Designing a minibinder against lumazine synthase

The target was 6,7-dimethyl-8-ribityllumazine synthase from Pseudomonadota, an enzyme of riboflavin biosynthesis. The site lay across helices from near both ends of its chain, where charged and hydrophobic side chains mingled.

The target's sequence was: MNWKLSNIDRSSYRLRIICSLFNEKYTNRLLADSCSELKLYGIESPQVKITKVPGALEIPFVISRISVYENCDGILALGCILRGETYHFEIVANESARGIQEVSCNKNIPCINGILTVENETQAFERSVSKGRSFAKALIYMVDLSKSLEKERKE

The 79-residue starting binder was: GKYNLLDFIAYRLGIDAALDRIFPDLPPEERERLKAIYDAGQSLELADFAERHRERIEAYARRHFPPEVLERIRRAYEQ

Structure prediction before any mutation:
Amino acid sequence: MNWKLSNIDRSSYRLRIICSLFNEKYTNRLLADSCSELKLYGIESPQVKITKVPGALEIPFVISRISVYENCDGILALGCILRGETYHFEIVANESARGIQEVSCNKNIPCINGILTVENETQAFERSVSKGRSFAKALIYMVDLSKSLEKERKE
Amino acid sequence: GKYNLLDFIAYRLGIDAALDRIFPDLPPEERERLKAIYDAGQSLELADFAERHRERIEAYARRHFPPEVLERIRRAYEQ
């Protein structure tokens, strides 16, 4: 998806990326690709704080803490869930997504679910080198939108 | 992401095998540095190295992987 992002000053943005350590070889590639794309749109490394967690199911807890205790403009969740590596593939995928969306909606903070759910190692590699920029663009888009909606509310 | 055929080859063979087969004459210090870069997932620095040695890496890849695999990987990076 090729959204058009405005040419605006994003130097004040404070972002968080929460990375799953499970399947970290793929998640690390997603992270690098995402951070590179954020830089292209004016979001430098000091503006992004990265936290690692054991797995996708632990991501919603960290997002919840950020939503309560930090001045954060948006959150990107990164992970990789590979069918066959976990007994409960669908449970991990569905409940992590549900937890992320619940916090995002309840706390009015943009959250992008960048947790890959893949059938095999080939998909995992190919998506890990291609999807990080898409997730980063979605994050930027939603943070831009969130700030615009807040400006409209105050008017 | 930036196209990086060395990253793909290291994914398929392991970083040690990839470096041994493509760059058998690499100084030990540079070999260890590249391995650390790869293990840390520093894809941009690895890609810069890969671009400087593009011809050698591509020649190895064409001899050892089917063309359809290589095209599929190229497309993945270009998305």

All structures and binding outcomes here were computed, and none was measured at the bench. Each candidate was made from the best design so far, called the working design, and its substitutions were dropped unless noted as kept.

1. The first candidate changed isoleucine 73 to proline in binder helix 5, where the isoleucine rested against target Phe125. The substitution was predicted to disfavor binding strongly. No reliable bound arrangement emerged, probably because proline, which lacks a backbone amide hydrogen, disturbed the helix.

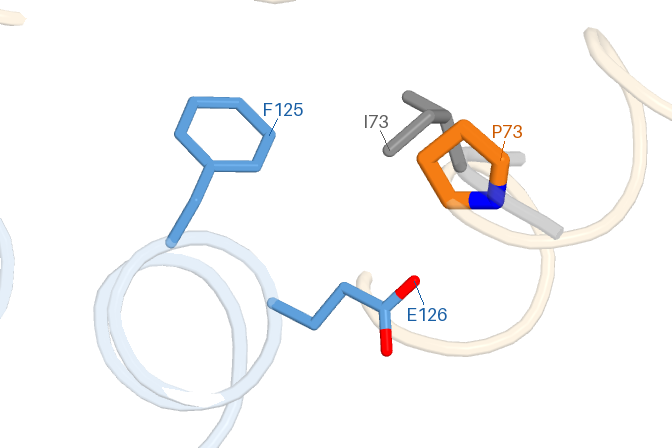
Isoleucine 73 to proline is shown near target Phe125 and Glu126, with the old side chain gray, the new one orange and target residues blue. Here and below, any dashes link polar atoms that lie close in one sampled model; a bond that most other predictions lack is treated as absent in the text.

2. Next door, arginine 72 to threonine replaced a side chain that lay against target Glu126 and formed a salt bridge with it. This variant was a weaker binder than the working design in the prediction. It could not be placed with confidence, and a short, neutral threonine presumably could not replace the charge pairing.

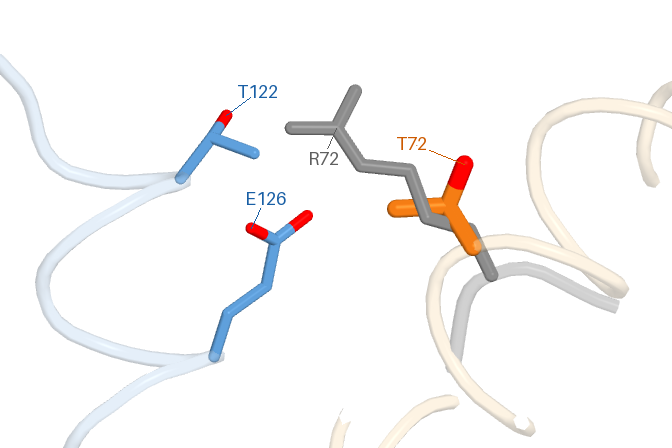
Arginine 72 to threonine is shown with target Thr122 and Glu126.

3. Arginine 72 to valine exchanged the same partner of target Glu126 for a small hydrophobic residue. As for this substitution, the modelled binder ended up binding far worse. Again no trustworthy complex appeared, likely because valine had neither charge nor hydrogen bonds to offer a carboxylate.

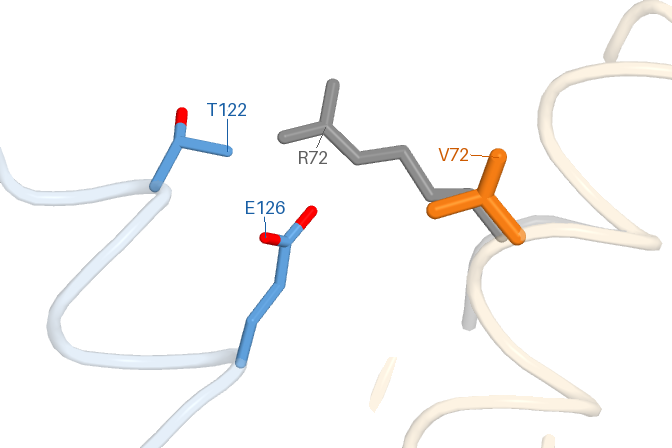
Arginine 72 to valine appears beside target Thr122 and Glu126.

4. Glycine 1 to methionine altered the binder's opening loop, where the glycine's backbone hydrogen-bonded to target Asp33 and to the backbone of target Val129. With this variant, binding was expected to increase. Methionine preserved both bonds and added packing against target Arg29, Asp33 and Val129, suggesting that a side chain could use surface that glycine left bare. The substitution was kept.

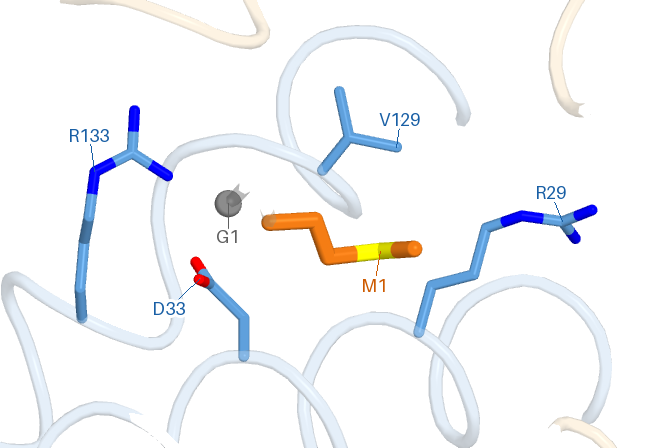
Glycine 1 to methionine is shown among target Arg29, Asp33, Val129 and Arg133.

5. In binder helix 1 came tyrosine 11 to leucine. The tyrosine touched target Tyr26 and Phe125, and hydrogen-bonded to the target's Tyr26 and Glu121 backbone. The modelled interface afterward was plausibly less stable. Leucine met target Lys25, Tyr26 and Phe125 but made neither bond, and binder Tyr38 lost its hydrogen bond to target Arg29. Aliphatic packing apparently could not replace a large ring bearing a polar group.

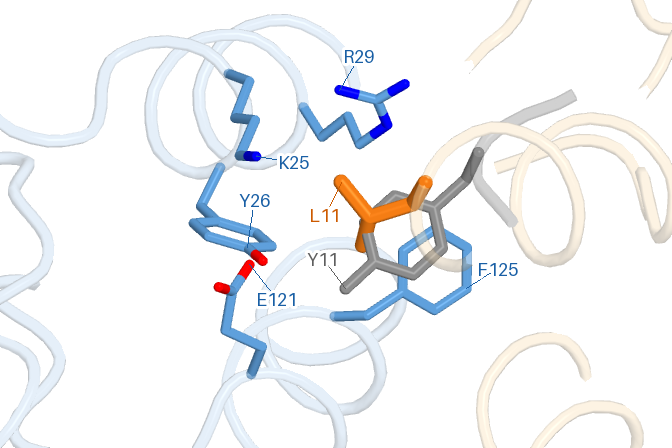
Tyrosine 11 to leucine is shown with target Lys25, Tyr26, Arg29, Glu121 and Phe125.

6. One helical turn away, phenylalanine 8 to leucine replaced a ring that leaned on target Phe125. This was predicted to disfavor binding heavily. The binder's placement became uncertain, hinting that contact between the two aromatic rings had helped to seat it.

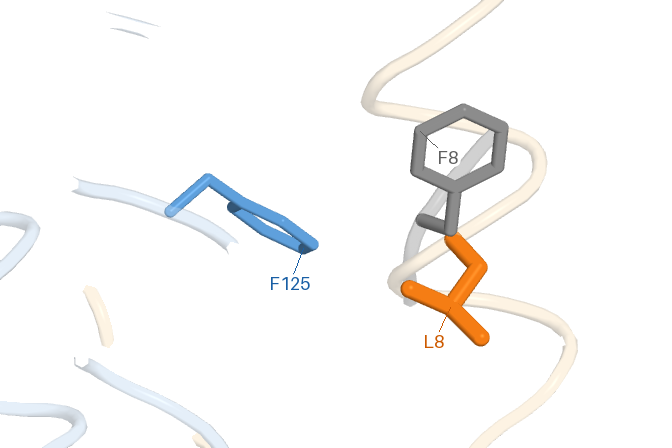
Phenylalanine 8 to leucine appears beside target Phe125.

7. This candidate combined phenylalanine 8 to tyrosine with tyrosine 11 to tryptophan. Both old rings touched target Phe125, and the second also engaged target Tyr26 and Glu121. The variant was computed to be a stronger binder than the working design. Binder Tyr8 stayed against target Phe125. Binder Trp11 gave up the bond to the target's Glu121 backbone, retained the one to target Tyr26, and spread over target Tyr26, Glu121, Thr122 and Phe125. Broader aromatic coverage may have helped, but neither substitution was tried alone. Both were kept.

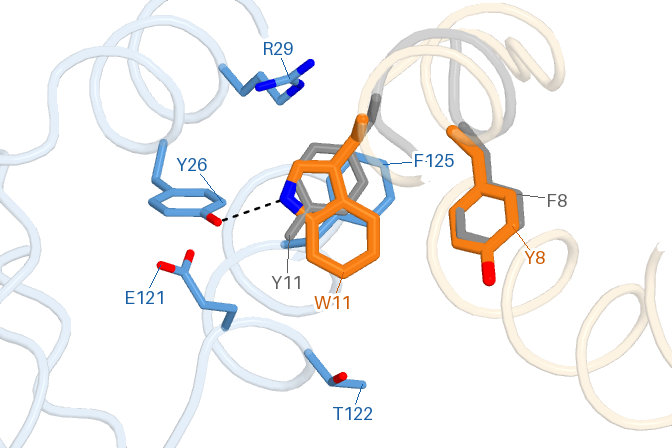
Phenylalanine 8 to tyrosine and tyrosine 11 to tryptophan are shown with target Tyr26, Arg29, Glu121, Thr122 and Phe125.

8. In binder helix 3, tyrosine 38 to tryptophan enlarged a residue that by then only grazed target Arg29. Here the binder ended up with worse predicted binding. Tryptophan made equally slight contact with that arginine, so the contacts did not explain the decline.

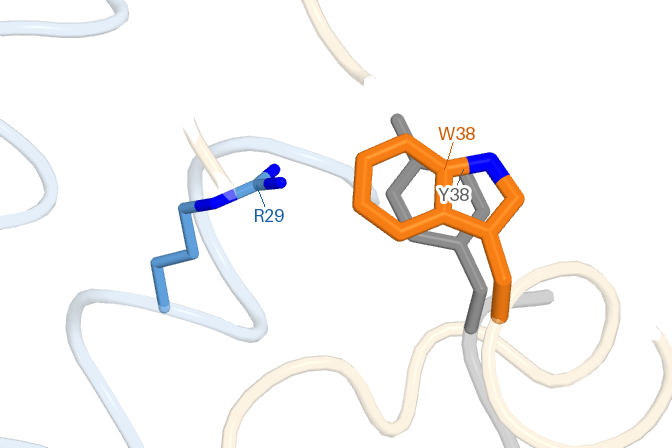
Tyrosine 38 to tryptophan appears near target Arg29.

9. Tyrosine 8 to leucine revisited the binder ring lying against target Phe125. Once this change was made, binding was expected to fall far below that of the working design. Leucine still reached that phenylalanine, but binder Tyr77 lost its own contact with it, and binder Met1 lost its backbone bond to target Val129. Leucine had now fared badly against two aromatic residues, suggesting that a flat ring here supported the wider interface.

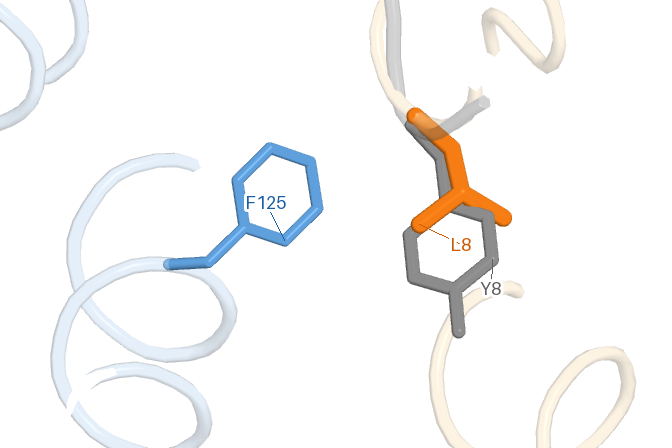
Tyrosine 8 to leucine is shown with target Phe125.

10. Alanine 40 to methionine lengthened a residue in binder helix 3 that scarcely reached target Asn28. The prediction was that this strongly disfavored binding. Methionine only brushed target Asn28 and Ala32, and those contacts left so large a loss unexplained.

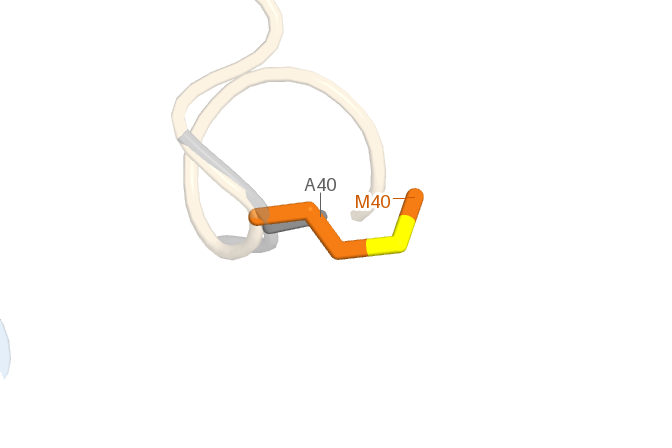
Alanine 40 to methionine is shown with the old binder overlaid on the new pose.

11. Two substitutions came together in binder helix 5, arginine 72 to tyrosine and glutamate 78 to glutamine. The arginine paired with target Glu126, while the glutamate hardly met target Arg133. This variant was predicted to be a much weaker binder than the working design. It gave no dependable complex. Losing the salt bridge was a likely cause, given the earlier candidates, although the glutamine's share could not be separated.

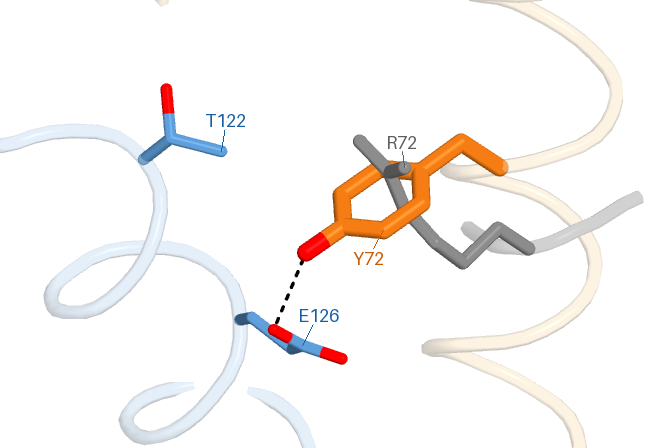
Arginine 72 to tyrosine is shown with target Thr122 and Glu126.

12. Tryptophan 11 to asparagine was paired with tyrosine 77 to methionine. The tryptophan covered the patch around target Tyr26 and Phe125. The tyrosine, in binder helix 5, touched target Phe125 and Val129, and its backbone bonded to target Arg133. As for this pair, the modelled binder ended up binding far worse. No convincing placement remained, perhaps because two broad packing surfaces vanished together, though neither substitution could be blamed alone.

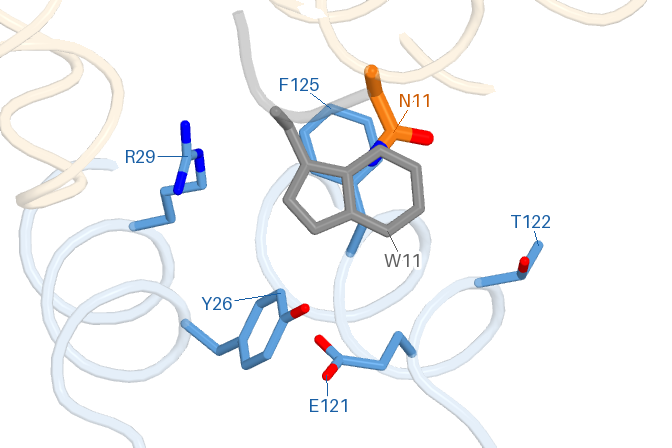
Tryptophan 11 to asparagine appears among target Tyr26, Arg29, Glu121, Thr122 and Phe125.

13. In binder helix 4 came leucine 44 to phenylalanine. The leucine had originally touched target Ser36 but by then had no consistent partner. With this substitution, binding was expected to rise above that of the working design. Phenylalanine settled against target Ala32, and binder Ser43 gained a hydrogen bond to target Arg29, although binder Tyr77 left target Phe125. The small alanine plausibly left room for a ring to lie against the target helix. The substitution was kept.

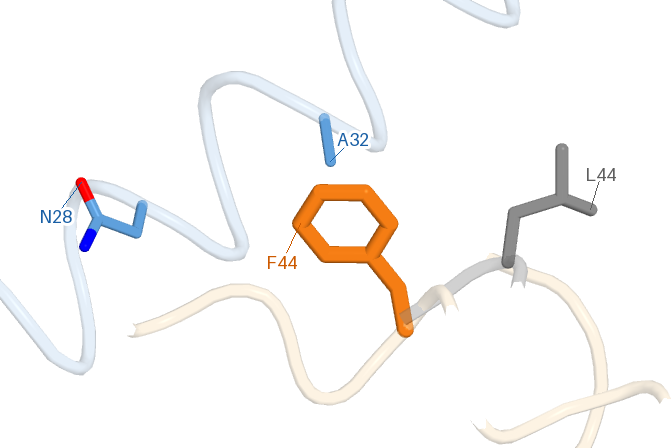
Leucine 44 to phenylalanine is shown near target Asn28 and Ala32, with the old binder overlaid on the new pose.

14. Tyrosine 77 to leucine changed a residue that rested on target Val129 and bonded through its backbone to target Arg133. The computed interface afterward was plausibly much less stable. Leucine preserved both contacts, but binder Met1 lost its packing against target Arg29 and Asp33, along with its bond to the latter. The tyrosine may therefore have helped to position the binder's opening loop.

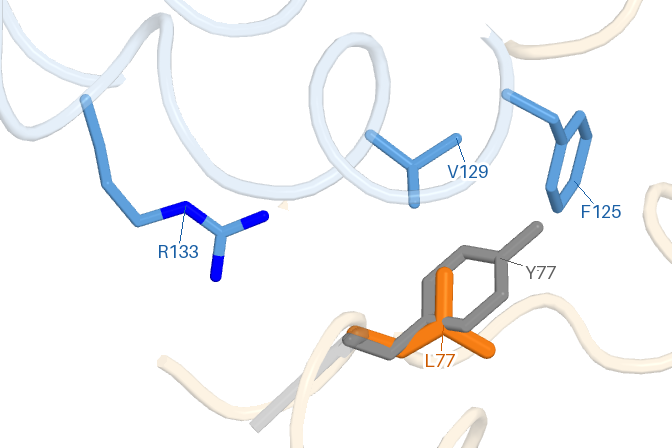
Tyrosine 77 to leucine is shown with target Phe125, Val129 and Arg133.

15. Phenylalanine 44 to isoleucine and tyrosine 77 to tryptophan replaced the rings lying on target Ala32 and Val129, respectively. Together they were predicted to disfavor binding sharply. Isoleucine merely skimmed target Ser36, while tryptophan touched target Phe125 and Val129. Binder positions 76 and 77 both lost their backbone bonds to target Arg133. Target Arg29 gained a bond with binder Tyr38 but lost its contacts with binder Met1 and Ser43. Either substitution could have driven this rearrangement.

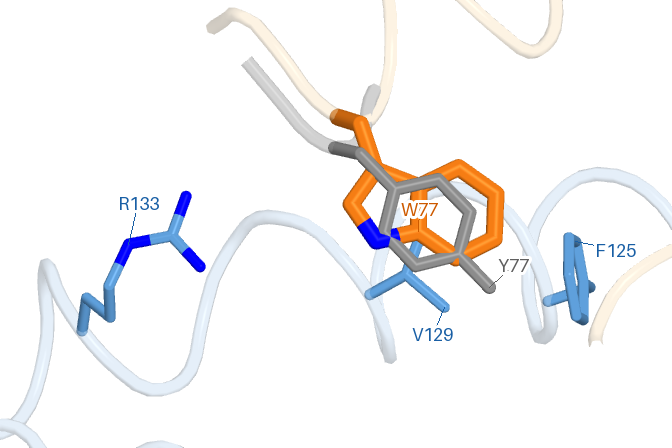
Tyrosine 77 to tryptophan appears beside target Phe125, Val129 and Arg133.

16. Methionine 1 to alanine shortened the side chain lying across target Arg29, Asp33 and Val129. In predicted binding, this variant was about the same as the working design. Alanine no longer packed against target Arg29, but it touched target Asp33 and Val129 and made backbone hydrogen bonds to both. A methyl group apparently sufficed here, though methionine stayed in the working design.

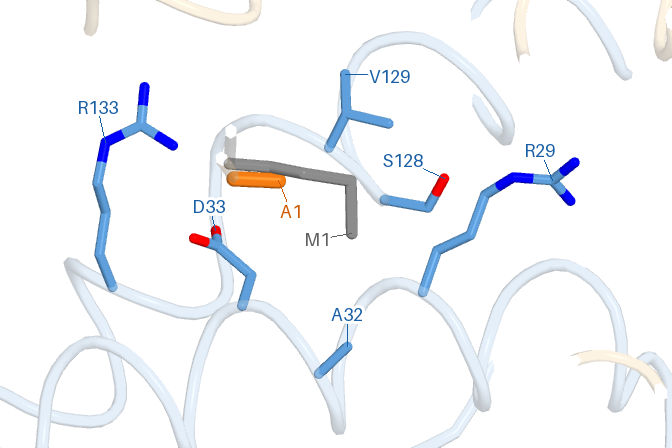
Methionine 1 to alanine is shown among target Arg29, Ala32, Asp33, Ser128, Val129 and Arg133.

17. Arginine 72 to glutamate reversed the charge on the binder's salt-bridge partner for target Glu126. The binder ended up with far worse predicted binding. Two negative side chains now sat close together, and although binder Tyr77 regained contact with target Phe125, trading attraction for repulsion probably outweighed it.

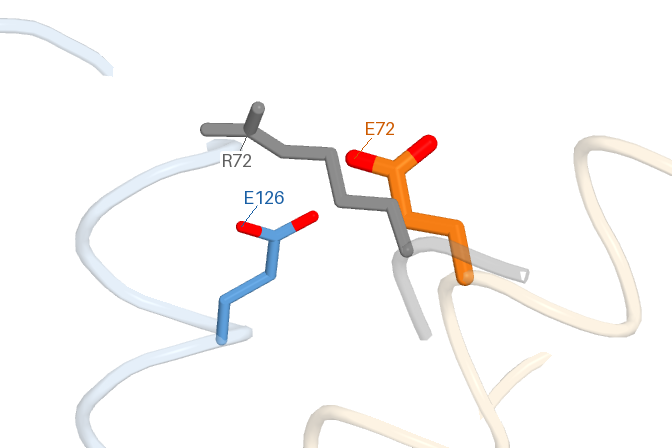
Arginine 72 to glutamate is shown with target Glu126.

The best design overall was candidate 13, carrying glycine 1 to methionine, phenylalanine 8 to tyrosine, tyrosine 11 to tryptophan and leucine 44 to phenylalanine. It was predicted to bind far better than the starting binder, with a confidently modelled interface.

Its sequence was: MKYNLLDYIAWRLGIDAALDRIFPDLPPEERERLKAIYDAGQSFELADFAERHRERIEAYARRHFPPEVLERIRRAYEQ

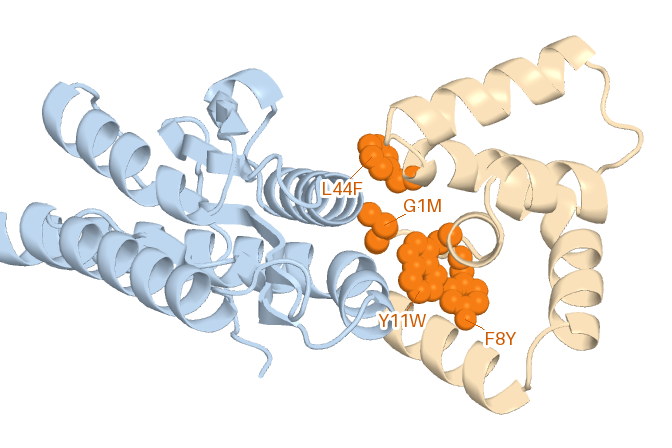
The whole final complex is shown with the target pale blue, the binder pale orange and the side chains that differ from the start as orange spheres.

So what did this target want from a binder? The predictions favored an aromatic cluster around target Phe125 and Tyr26, with phenylalanine or tyrosine at binder position 8 and a large, hydrogen-bonding ring at 11. Binder Tyr8 with Trp11 was the best pairing tried. They also favored binder Phe44 against target Ala32, binder Tyr77 against target Val129, and a side chain at binder position 1, where alanine served about as well as methionine.

Among polar contacts, the predictions favored binder Arg72 opposite target Glu126 over every replacement tried. The final model also held a salt bridge from binder Asp7 to target Arg29, which no candidate tested, and backbone bonds from binder Ala76, Tyr77 and Gln79 to target Arg133. On the binder, the predictions argued against leucine in place of the rings at 8, 11 or 77, proline at 73, a negative charge at 72, and the bulkier residues tried at the marginal positions 38 and 40.